Engineer: What is the target?

Analyst: An NTF2-related export protein from flowering plants. The sequence may cover just one of its domains.

Engineer: Here is the target sequence: MRARPNNPSIQRLRRRQEAEMDPDAVAKAFVEHYYSTFDTNRAGLANLYQESSMLTFEGQKIQGSPNIVAKLTSLPFQQCKHSITTVDCQPSGPAGGMLVFVSGNLQLSGEQHALKFSQMFHLMPTPQSSFYVLNDVFRLNYA

And the starting design, an 85-residue helical minibinder: GWEEELRRLREEVRRAVEARDLRRLREVLERIERLRREVSRAYRAVARAGGAGSRESRELRELVDEIEELEALARFHIGLMEQEQ

Computed backbone of the complex, before any changes:
Amino acid sequence: MRARPNNPSIQRLRRRQEAEMDPDAVAKAFVEHYYSTFDTNRAGLANLYQESSMLTFEGQKIQGSPNIVAKLTSLPFQQCKHSITTVDCQPSGPAGGMLVFVSGNLQLSGEQHALKFSQMFHLMPTPQSSFYVLNDVFRLNYA
Amino acid sequence: GWEEELRRLREEVRRAVEARDLRRLREVLERIERLRREVSRAYRAVARAGGAGSRESRELRELVDEIEELEALARFHIGLMEQEQ
């Protein structure tokens, strides 16, 4: 006769783990949304940044959603296309944050060759069960 | 040779960007453009004589591509610095 363990605490933990979002799926969805929005309507990125957000773009530090969006919309190109090569992610601590590291190619209108780039996002959860970008670091790669 | 020149130019771009030296970066870009034109002429001559699929023409095409990539990188940084000036 085999007795089945009936432990409510274990079942509650299993339910919580099953309800947790898959970090890799969240990171992939975020990256797809971010660059699609960037490439089609950069002003739409305003909803992903908050007053607490910081962008470092090629070493220039920019604070807050209005300033960040102003920077991105002022960049010296009209049209661009991001082609993503790799996406890595990992939880950034107990508060539900996530680090996302992206590498890929940036094609600018008027240029025949793409520029290699790397970008790191630190995502934090919102009360609406979505994410915003707390930290954003962008670099073009030389090699 | 041309590959050594390209390596030097790549380092000069990096240094000019780190120093935020727009005038220097513009000067380096002119040298990159000159190198691109020189290697492109060699590529076209070899491709006409030996065919576009030869090893020599493929190596020159790759070198032209590397030079053009650096050219694009330099132009992007020039654009950024001009907005800051």
């Amino acid at each position: 006769m085999r007795a089945r363990p009936n432990n409510p605490s274990i079942q509650r933990l299993r339910r919580r783990q099953e309800a947790e979002m898959d970090p890799d799926a969240v990171a992939k969805a975020f990256v797809e949304h971010y660059y699609s929005t960037f490439d089609t309507n950069r002003a739409g990125l305003a909803n992903l940044y908050q007053e607490s957000s910081m962008l470092t773009f090629e070493g220039q530090k920019i604070q807050g959603s209005p300033n960040i969006v102003a920077k991105l919309t002022s960049l010296p190109f009209q049209q661009c296309k991001h082609s993503i090569t790799t996406v890595d992610c990992q939880p950034s601590g107990p508060a539900g944050g996530m680090l996302v590291f992206v590498s890929g190619n940036l094609q600018l209108s008027g240029e025949q060759h793409a520029l290699k780039f790397s970008q790191m996002f630190h995502l934090m959860p919102t009360p609406q069960s979505s994410f915003y970008v707390l930290n954003d670091v962008f670099r073009l790669n030389y090699a | 040779g041309w590959e050594e020149e390209l390596r030097r130019l790549r380092e000069e771009v990096r240094r000019a960007v780190e120093a935020r030296d727009l005038r220097r970066l513009r000067e380096v870009l002119e040298r990159i453009e000159r190198l691109r034109r020189e290697v492109s002429r060699a590529y076209r001559a070899v491709a006409r004589a030996g065919g576009a699929g030869s090893r020599e023409s493929r190596e020159l095409r790759e070198l032209v591509d590397e030079i053009e990539e650096l050219e694009a990188l330099a132009r992007f940084h020039i654009g950024l610095m001009e907005q800051e000036q």

Where do they meet?

Analyst: Mainly the binder's third helix lies across target strands and loops. The target presents hydrophobic Phe57, Pro76, Phe77, Leu108, Leu115 and Leu140, along with Glu58, Glu111, His113 and Tyr142. All structures and outcomes here are computed, with a prediction model's interface score, rather than an experiment, judging each mutant.

Engineer: Start with binder Glu69 to Gln, in the third helix.

Analyst: Glu69 rests against target His113. The mutation is predicted to be neutral and is not kept. Gln retains that contact, suggesting it needs no negative charge, although binder Phe76 loses touch with target Phe57.

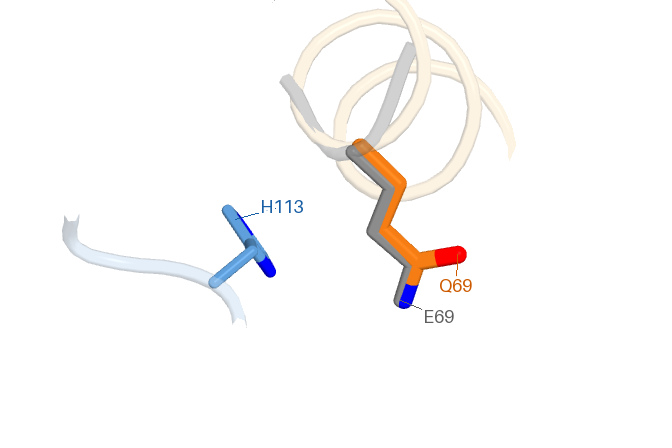
Glu69 to Gln beside target His113, with the old side chain gray, the new one orange and target residues blue. These views use one predicted model apiece and draw its polar contacts as dashes; the text follows the consensus of the predictions, so the two can differ.

Engineer: What about Phe76 to Leu, further along that helix?

Analyst: Phe76 sits among target Phe57, Phe77, Leu108, Leu115 and Leu140. The mutant comes out ahead in the prediction and becomes the current lead. Leu trades target Phe57 for Pro76 and keeps the rest, while binder Arg10 gains target Tyr142. A smaller hydrophobic side chain may let the helix settle more comfortably.

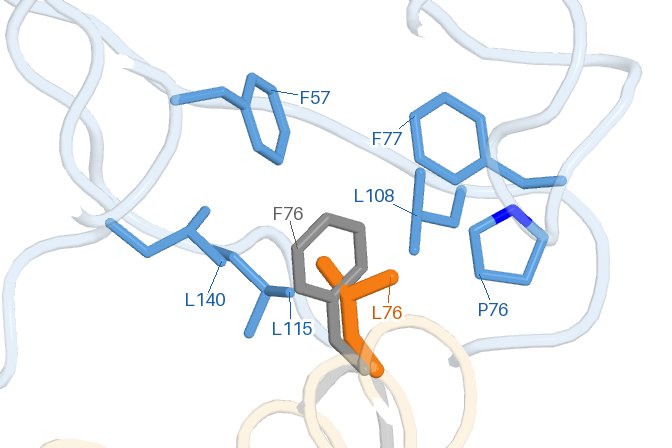
Phe76 to Leu among target Phe57, Pro76, Phe77, Leu108, Leu115 and Leu140.

Engineer: And Ile67 to Val?

Analyst: Ile67, also in the third helix, has no stable contact with the target. The score is essentially unchanged, so the current lead stays. Val makes no lasting contact either, which probably explains the indifference.

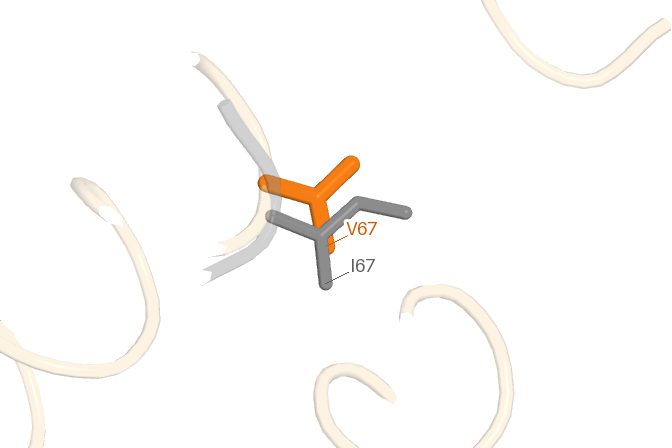
Ile67 to Val, with no target residue close enough to draw.

Engineer: Take Arg20 to Met with Arg75 to Leu.

Analyst: Arg20, in a binder loop, hydrogen-bonds to the backbone of target Glu58, and third-helix Arg75 forms a salt bridge with target Glu111. This mutant is inferior by the score. Neither replacement holds the target, and a new bridge from binder Glu84 to target Lys71 apparently cannot compensate. Either lost polar link could be responsible.

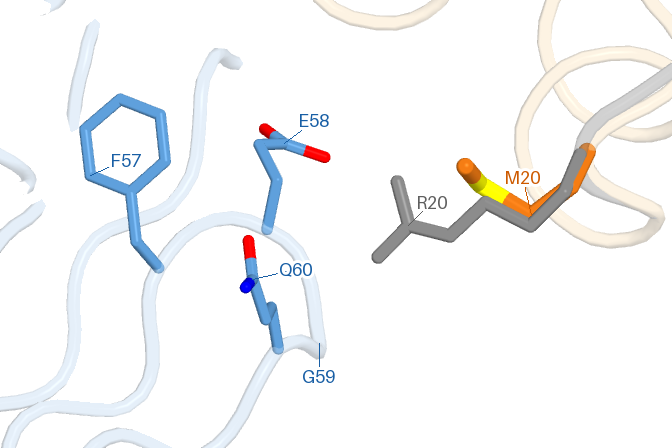
Arg20 to Met near target Phe57, Glu58, Gly59 and Gln60.

Engineer: Suppose Arg20 to Met comes with Ala72 to Tyr.

Analyst: Arg20 has that backbone bond, and Ala72, in the third helix, touches target Glu111. The pair is predicted to bind far more weakly. Met again loses the bond. Tyr reaches target Leu108, Glu111 and Leu115, but binder Arg75 loses its salt bridge and Arg10 leaves target Tyr142. Despite gains elsewhere, the large ring may be displacing its neighbors, though its effect is not isolated.

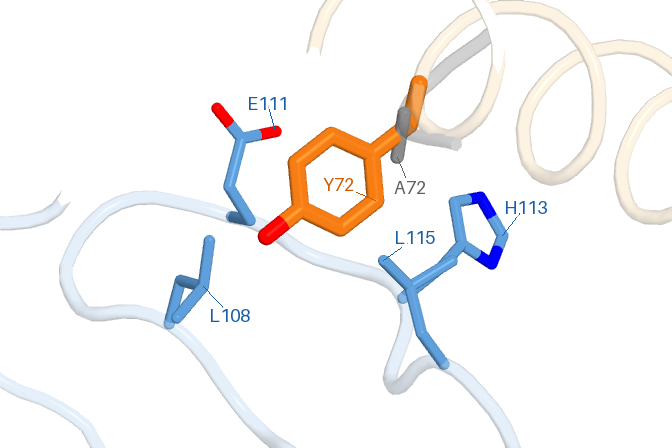
Ala72 to Tyr among target Leu108, Glu111, His113 and Leu115.

Engineer: How about Val17 to Lys plus Arg20 to Tyr?

Analyst: First-helix Val17 grazes target Tyr142, while Arg20 holds the backbone of target Glu58. The mutant falls far behind in the prediction. Lys forms a hydrogen bond and salt bridge with Glu58 but also approaches the positive target Arg139, and Tyr finds no stable partner. Repulsion and the loss of Arg20 may outweigh the new bonds.

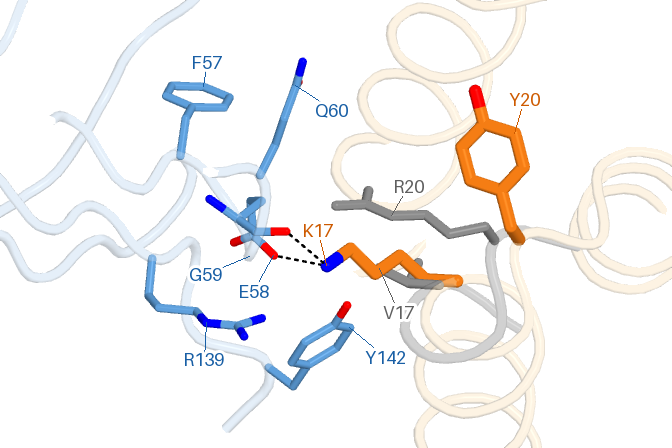
Val17 to Lys and Arg20 to Tyr near target Glu58, Arg139 and Tyr142.

Engineer: What happens with Glu68 to Pro and Glu84 to Gln?

Analyst: Glu68 lies against target His113 and hydrogen-bonds to it. Glu84, at the third helix's end, only brushes target Gln60 and Lys71. Together the mutations are predicted to be deleterious. Gln bonds to target Gln60, but Pro loses the His113 bond and binder Arg10 slips off target Tyr142. Proline is the likelier culprit, since it also interrupts helical backbone bonding.

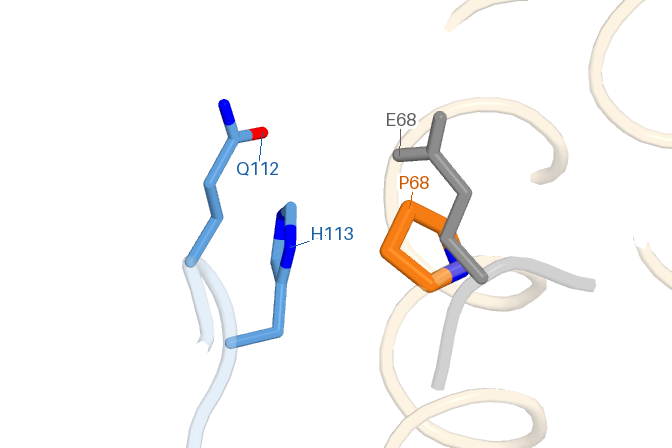
Glu68 to Pro beside target Gln112 and His113.

Engineer: Consider His77 to Asn with Gly79 to Glu.

Analyst: Both are in the third helix, His77 against target Glu58 and Gly79 just reaching target Pro76. Predicted binding is weaker. Asn exchanges its contact for a hydrogen bond to target Tyr142, which binder Arg10 no longer touches, and Glu meets Pro76. A charge may suit that nonpolar ring poorly, but either mutation could be the cause.

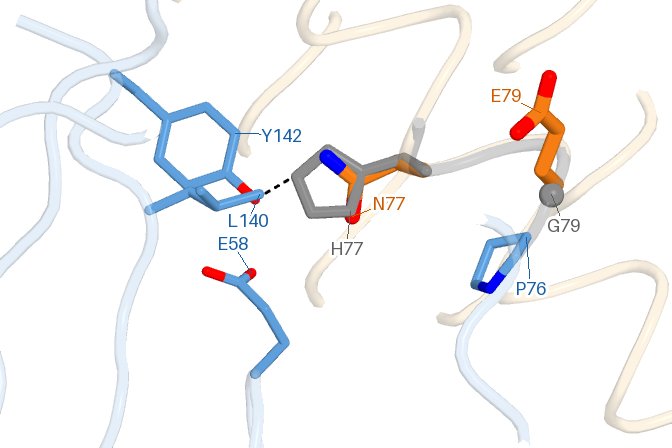
His77 to Asn and Gly79 to Glu near target Glu58, Pro76, Leu140 and Tyr142.

Engineer: And Leu73 to Phe on its own?

Analyst: Leu73 extends from the third helix onto target Leu140 and Tyr142. The mutant comes out behind in the prediction. Phe keeps both partners and binder Ala72 gains target Leu115, but binder Leu76 loses Leu140. The ring may disturb the neighboring packing.

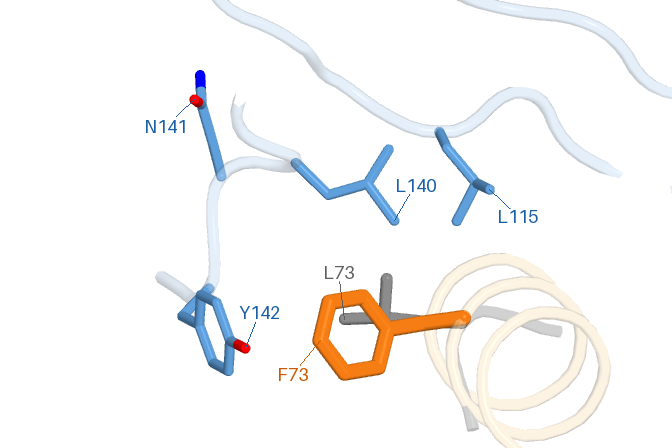
Leu73 to Phe near target Leu115, Leu140, Asn141 and Tyr142.

Engineer: What does Glu69 to Asp do?

Analyst: In the current lead, Glu69 touches target His113 and forms a salt bridge with target Lys116. The mutation is predicted to be deleterious. Asp hydrogen-bonds to His113 but loses the packing and the bridge. Since Gln was tolerated earlier, length or helix preference probably matters more than charge.

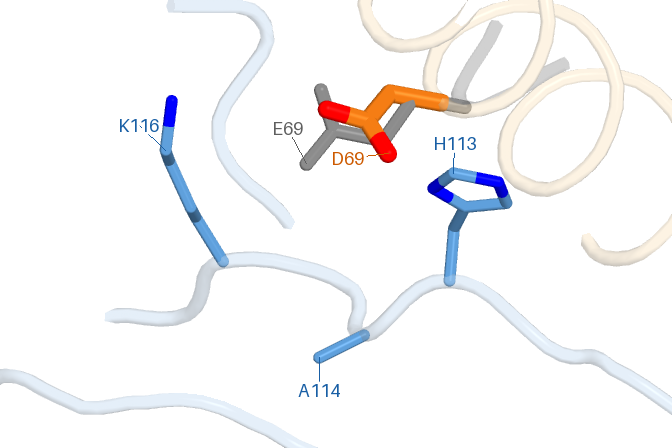
Glu69 to Asp near target His113, Ala114 and Lys116.

Engineer: Now Leu70 to Asp with Ala72 to Leu.

Analyst: Third-helix Leu70 has no persistent target partner, and Ala72 touches target Glu111. This mutant is superior by the score and becomes the current lead. Asp only skims target Ala143, whereas Leu72 spans target Glu111, His113 and Leu115. Binder Glu69 loses its salt bridge and Leu76 loses target Leu108. Leucine filling spare room is a plausible explanation, but the two mutations are not separated.

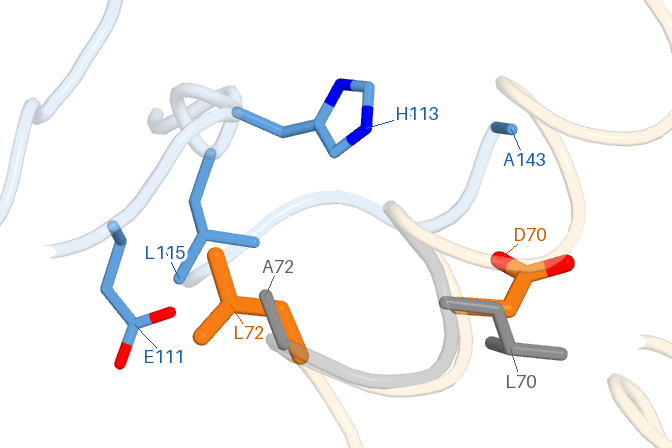
Ala72 to Leu and Leu70 to Asp near target Glu111, His113, Leu115 and Ala143.

Engineer: What about Gln83 to Ser, near the end of that helix?

Analyst: Gln83 hydrogen-bonds to the backbone of target Ser74 and leans on target Pro76. The prediction hardly moves, and the mutation is not carried forward. Ser makes only glancing contact with both, so these peripheral interactions seem dispensable.

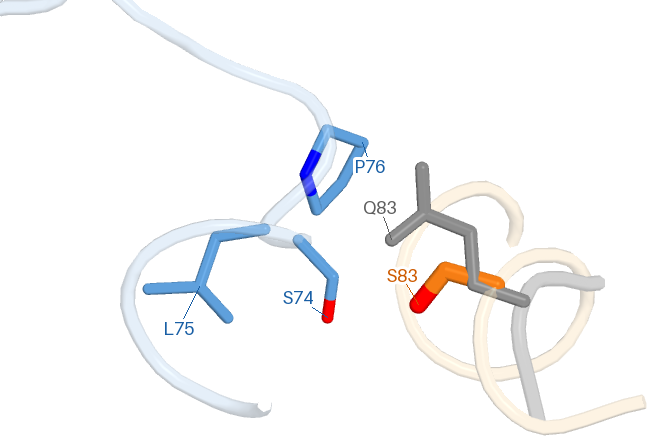
Gln83 to Ser beside target Ser74, Leu75 and Pro76.

Engineer: Take Arg14 to Phe with Gly79 to Tyr.

Analyst: First-helix Arg14 lies on target Tyr142, and Gly79 grazes target Pro76. The pair is predicted to be strongly deleterious. Each ring contacts the same partner, but binder Leu80 and Gln83 lose Pro76, and Leu72 loses target His113. Tyr may wedge the helix away, though Phe could contribute too.

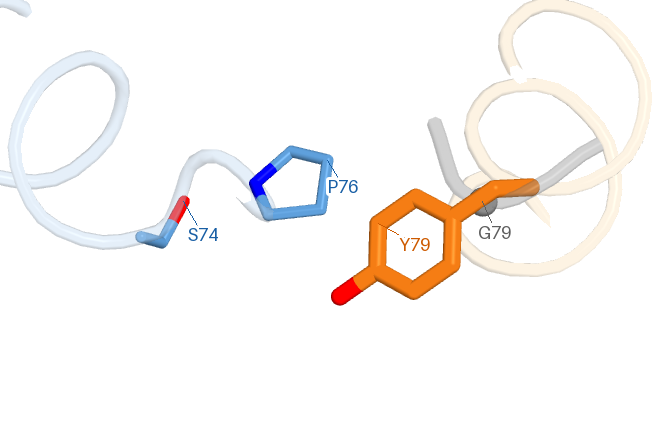
Gly79 to Tyr beside target Ser74 and Pro76.

Engineer: And His77 to Leu with Gln83 to Ala?

Analyst: His77 touches target Glu58, while Gln83 holds target Ser74 and Pro76. The mutant scores about level with the current lead, which stays. Leu contacts target Glu58 and Tyr142, and Ala scarcely reaches Ser74. Binder Val17 and Leu76 gain contacts while Leu73 loses some, so the changes may cancel.

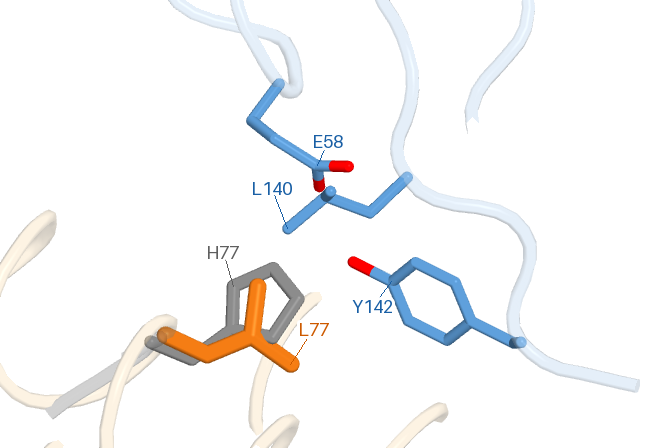
His77 to Leu near target Glu58, Leu140 and Tyr142.

Engineer: How do Arg10 to Met and Leu72 to Arg fare?

Analyst: First-helix Arg10 covers target Tyr142 and Ala143, and Leu72 covers target Glu111, His113 and Leu115. The mutant is far inferior by the score. The model cannot place it confidently, so no new contacts can be read. Burying a charge against Leu115 could be costly, but that is conjecture.

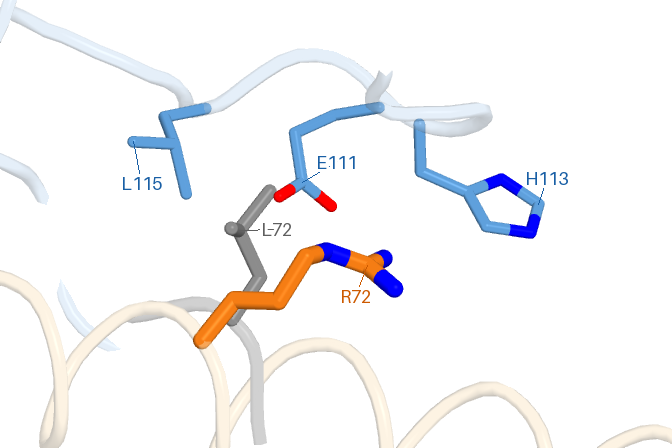
Leu72 to Arg near target Glu111, His113 and Leu115.

Engineer: Suppose we take Leu72 to Gly and Leu76 back to Phe.

Analyst: Leu72 has those same partners, and Leu76 contacts target Phe77, Leu115 and Leu140. This mutant is predicted to bind more weakly. Phe adds target Phe57 and Leu108, and binder Glu69 regains its bridge, but Gly all but leaves the surface and binder Leu73 loses Leu115. Glycine's missing side chain and flexibility may both hurt, and Phe was already the less favored residue at 76.

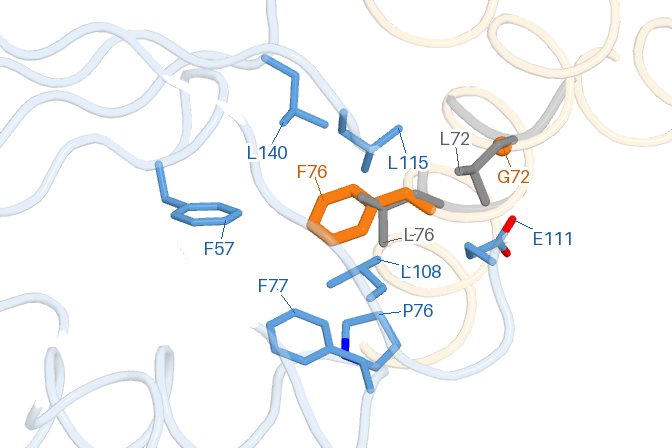
Leu76 to Phe and Leu72 to Gly near target Phe57, Phe77, Leu108, Glu111, Leu115 and Leu140.

Engineer: What about Arg10 to Lys with Leu73 to Ile?

Analyst: Arg10 rests on target Tyr142 and Ala143, and Leu73 on target Leu115, Leu140 and Tyr142. The pair comes out far behind in the prediction. Lys keeps only Ala143, and both Ile73 and binder Leu76 lose Leu140. Binder Arg20 also loses its backbone bond. These substitutions preserve chemistry, so shape probably matters at one position or both.

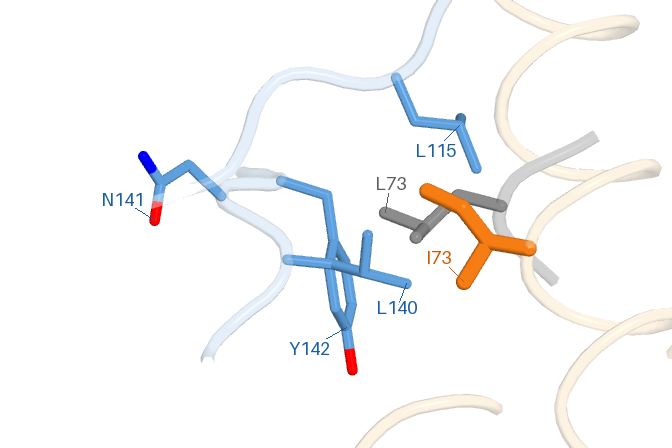
Leu73 to Ile near target Leu115, Leu140, Asn141 and Tyr142.

Engineer: And Arg10 to His with Arg75 to Lys?

Analyst: Arg10 contacts target Tyr142 and Ala143, and Arg75 pairs with target Glu111. The combination is predicted to be deleterious. His10 touches Tyr142 and bonds to its backbone but loses Ala143, while Lys forms no lasting bridge. Arginine's reach and broad charged tip may count at either position.

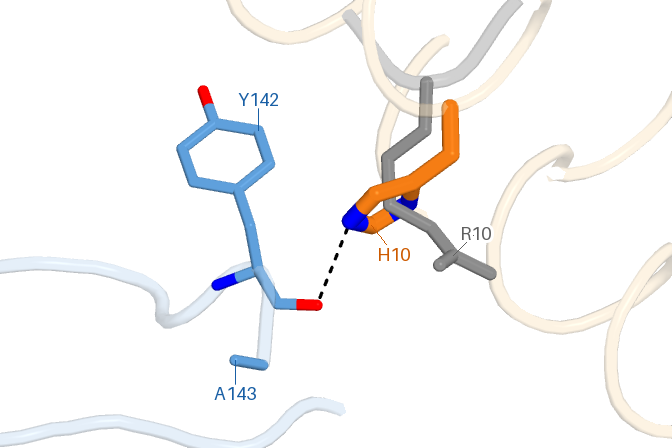
Arg10 to His beside target Tyr142 and Ala143.

Engineer: Consider Glu33 to Lys with Gly79 to Ala.

Analyst: Glu33, in the second helix, has no stable target contact, and Gly79 skims target Pro76. The mutant is predicted to bind more tightly and becomes the current lead. Lys33 likewise has no partner, while Ala packs against Pro76. A methyl group may fill the gap and steady the helix without the bulk of Glu or Tyr, though Lys could contribute indirectly.

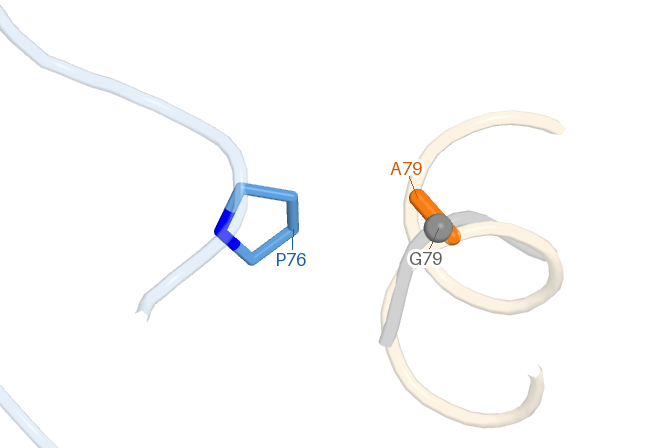
Gly79 to Ala beside target Pro76.

Engineer: Which design is best overall?

Analyst: That one, carrying Glu33 to Lys, Leu70 to Asp, Ala72 to Leu, Phe76 to Leu and Gly79 to Ala. It is far ahead of the start in the prediction, with a confidently modelled interface.

Its sequence is: GWEEELRRLREEVRRAVEARDLRRLREVLERIKRLRREVSRAYRAVARAGGAGSRESRELRELVDEIEEDELLARLHIALMEQEQ

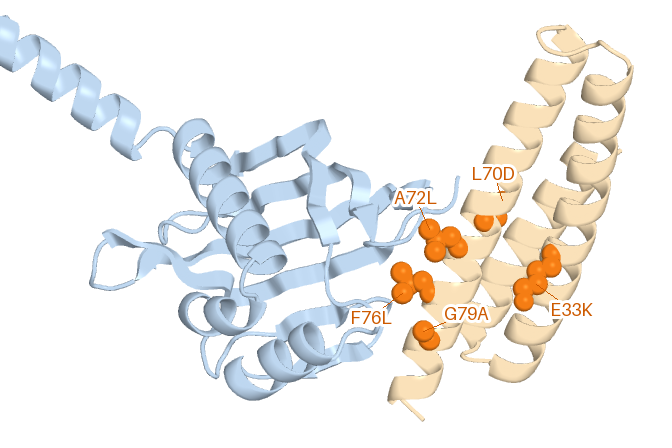
The final complex, with the target pale blue, the binder pale orange and side chains that differ from the start as orange spheres.

Engineer: So what does this target want from a binder?

Analyst: The predictions favor a helix with moderately sized hydrophobic side chains. That means binder leucines at 72, 73 and 76 over target Leu115, Leu140 and Phe77, with Ala79 against target Pro76. Binder Leu80, never varied, covers target Phe57 and Pro76.

Around that core, they favor keeping binder Arg10 on target Tyr142, Arg20 at the backbone of target Glu58, Arg75 paired with target Glu111, and Glu68 and a long polar residue at 69 against target His113. Much of this evidence comes from paired mutations, so individual contributions remain uncertain. Binder positions 67 and 83 tolerate smaller residues, and 77 accepts Leu alongside Ala83.

The predictions argue against Phe at 73 or 76 and Asp at 69. Less directly, they disfavor Tyr at 72 or 79, Arg or Gly at 72, proline within the contact helix, and a positive charge near target Arg139.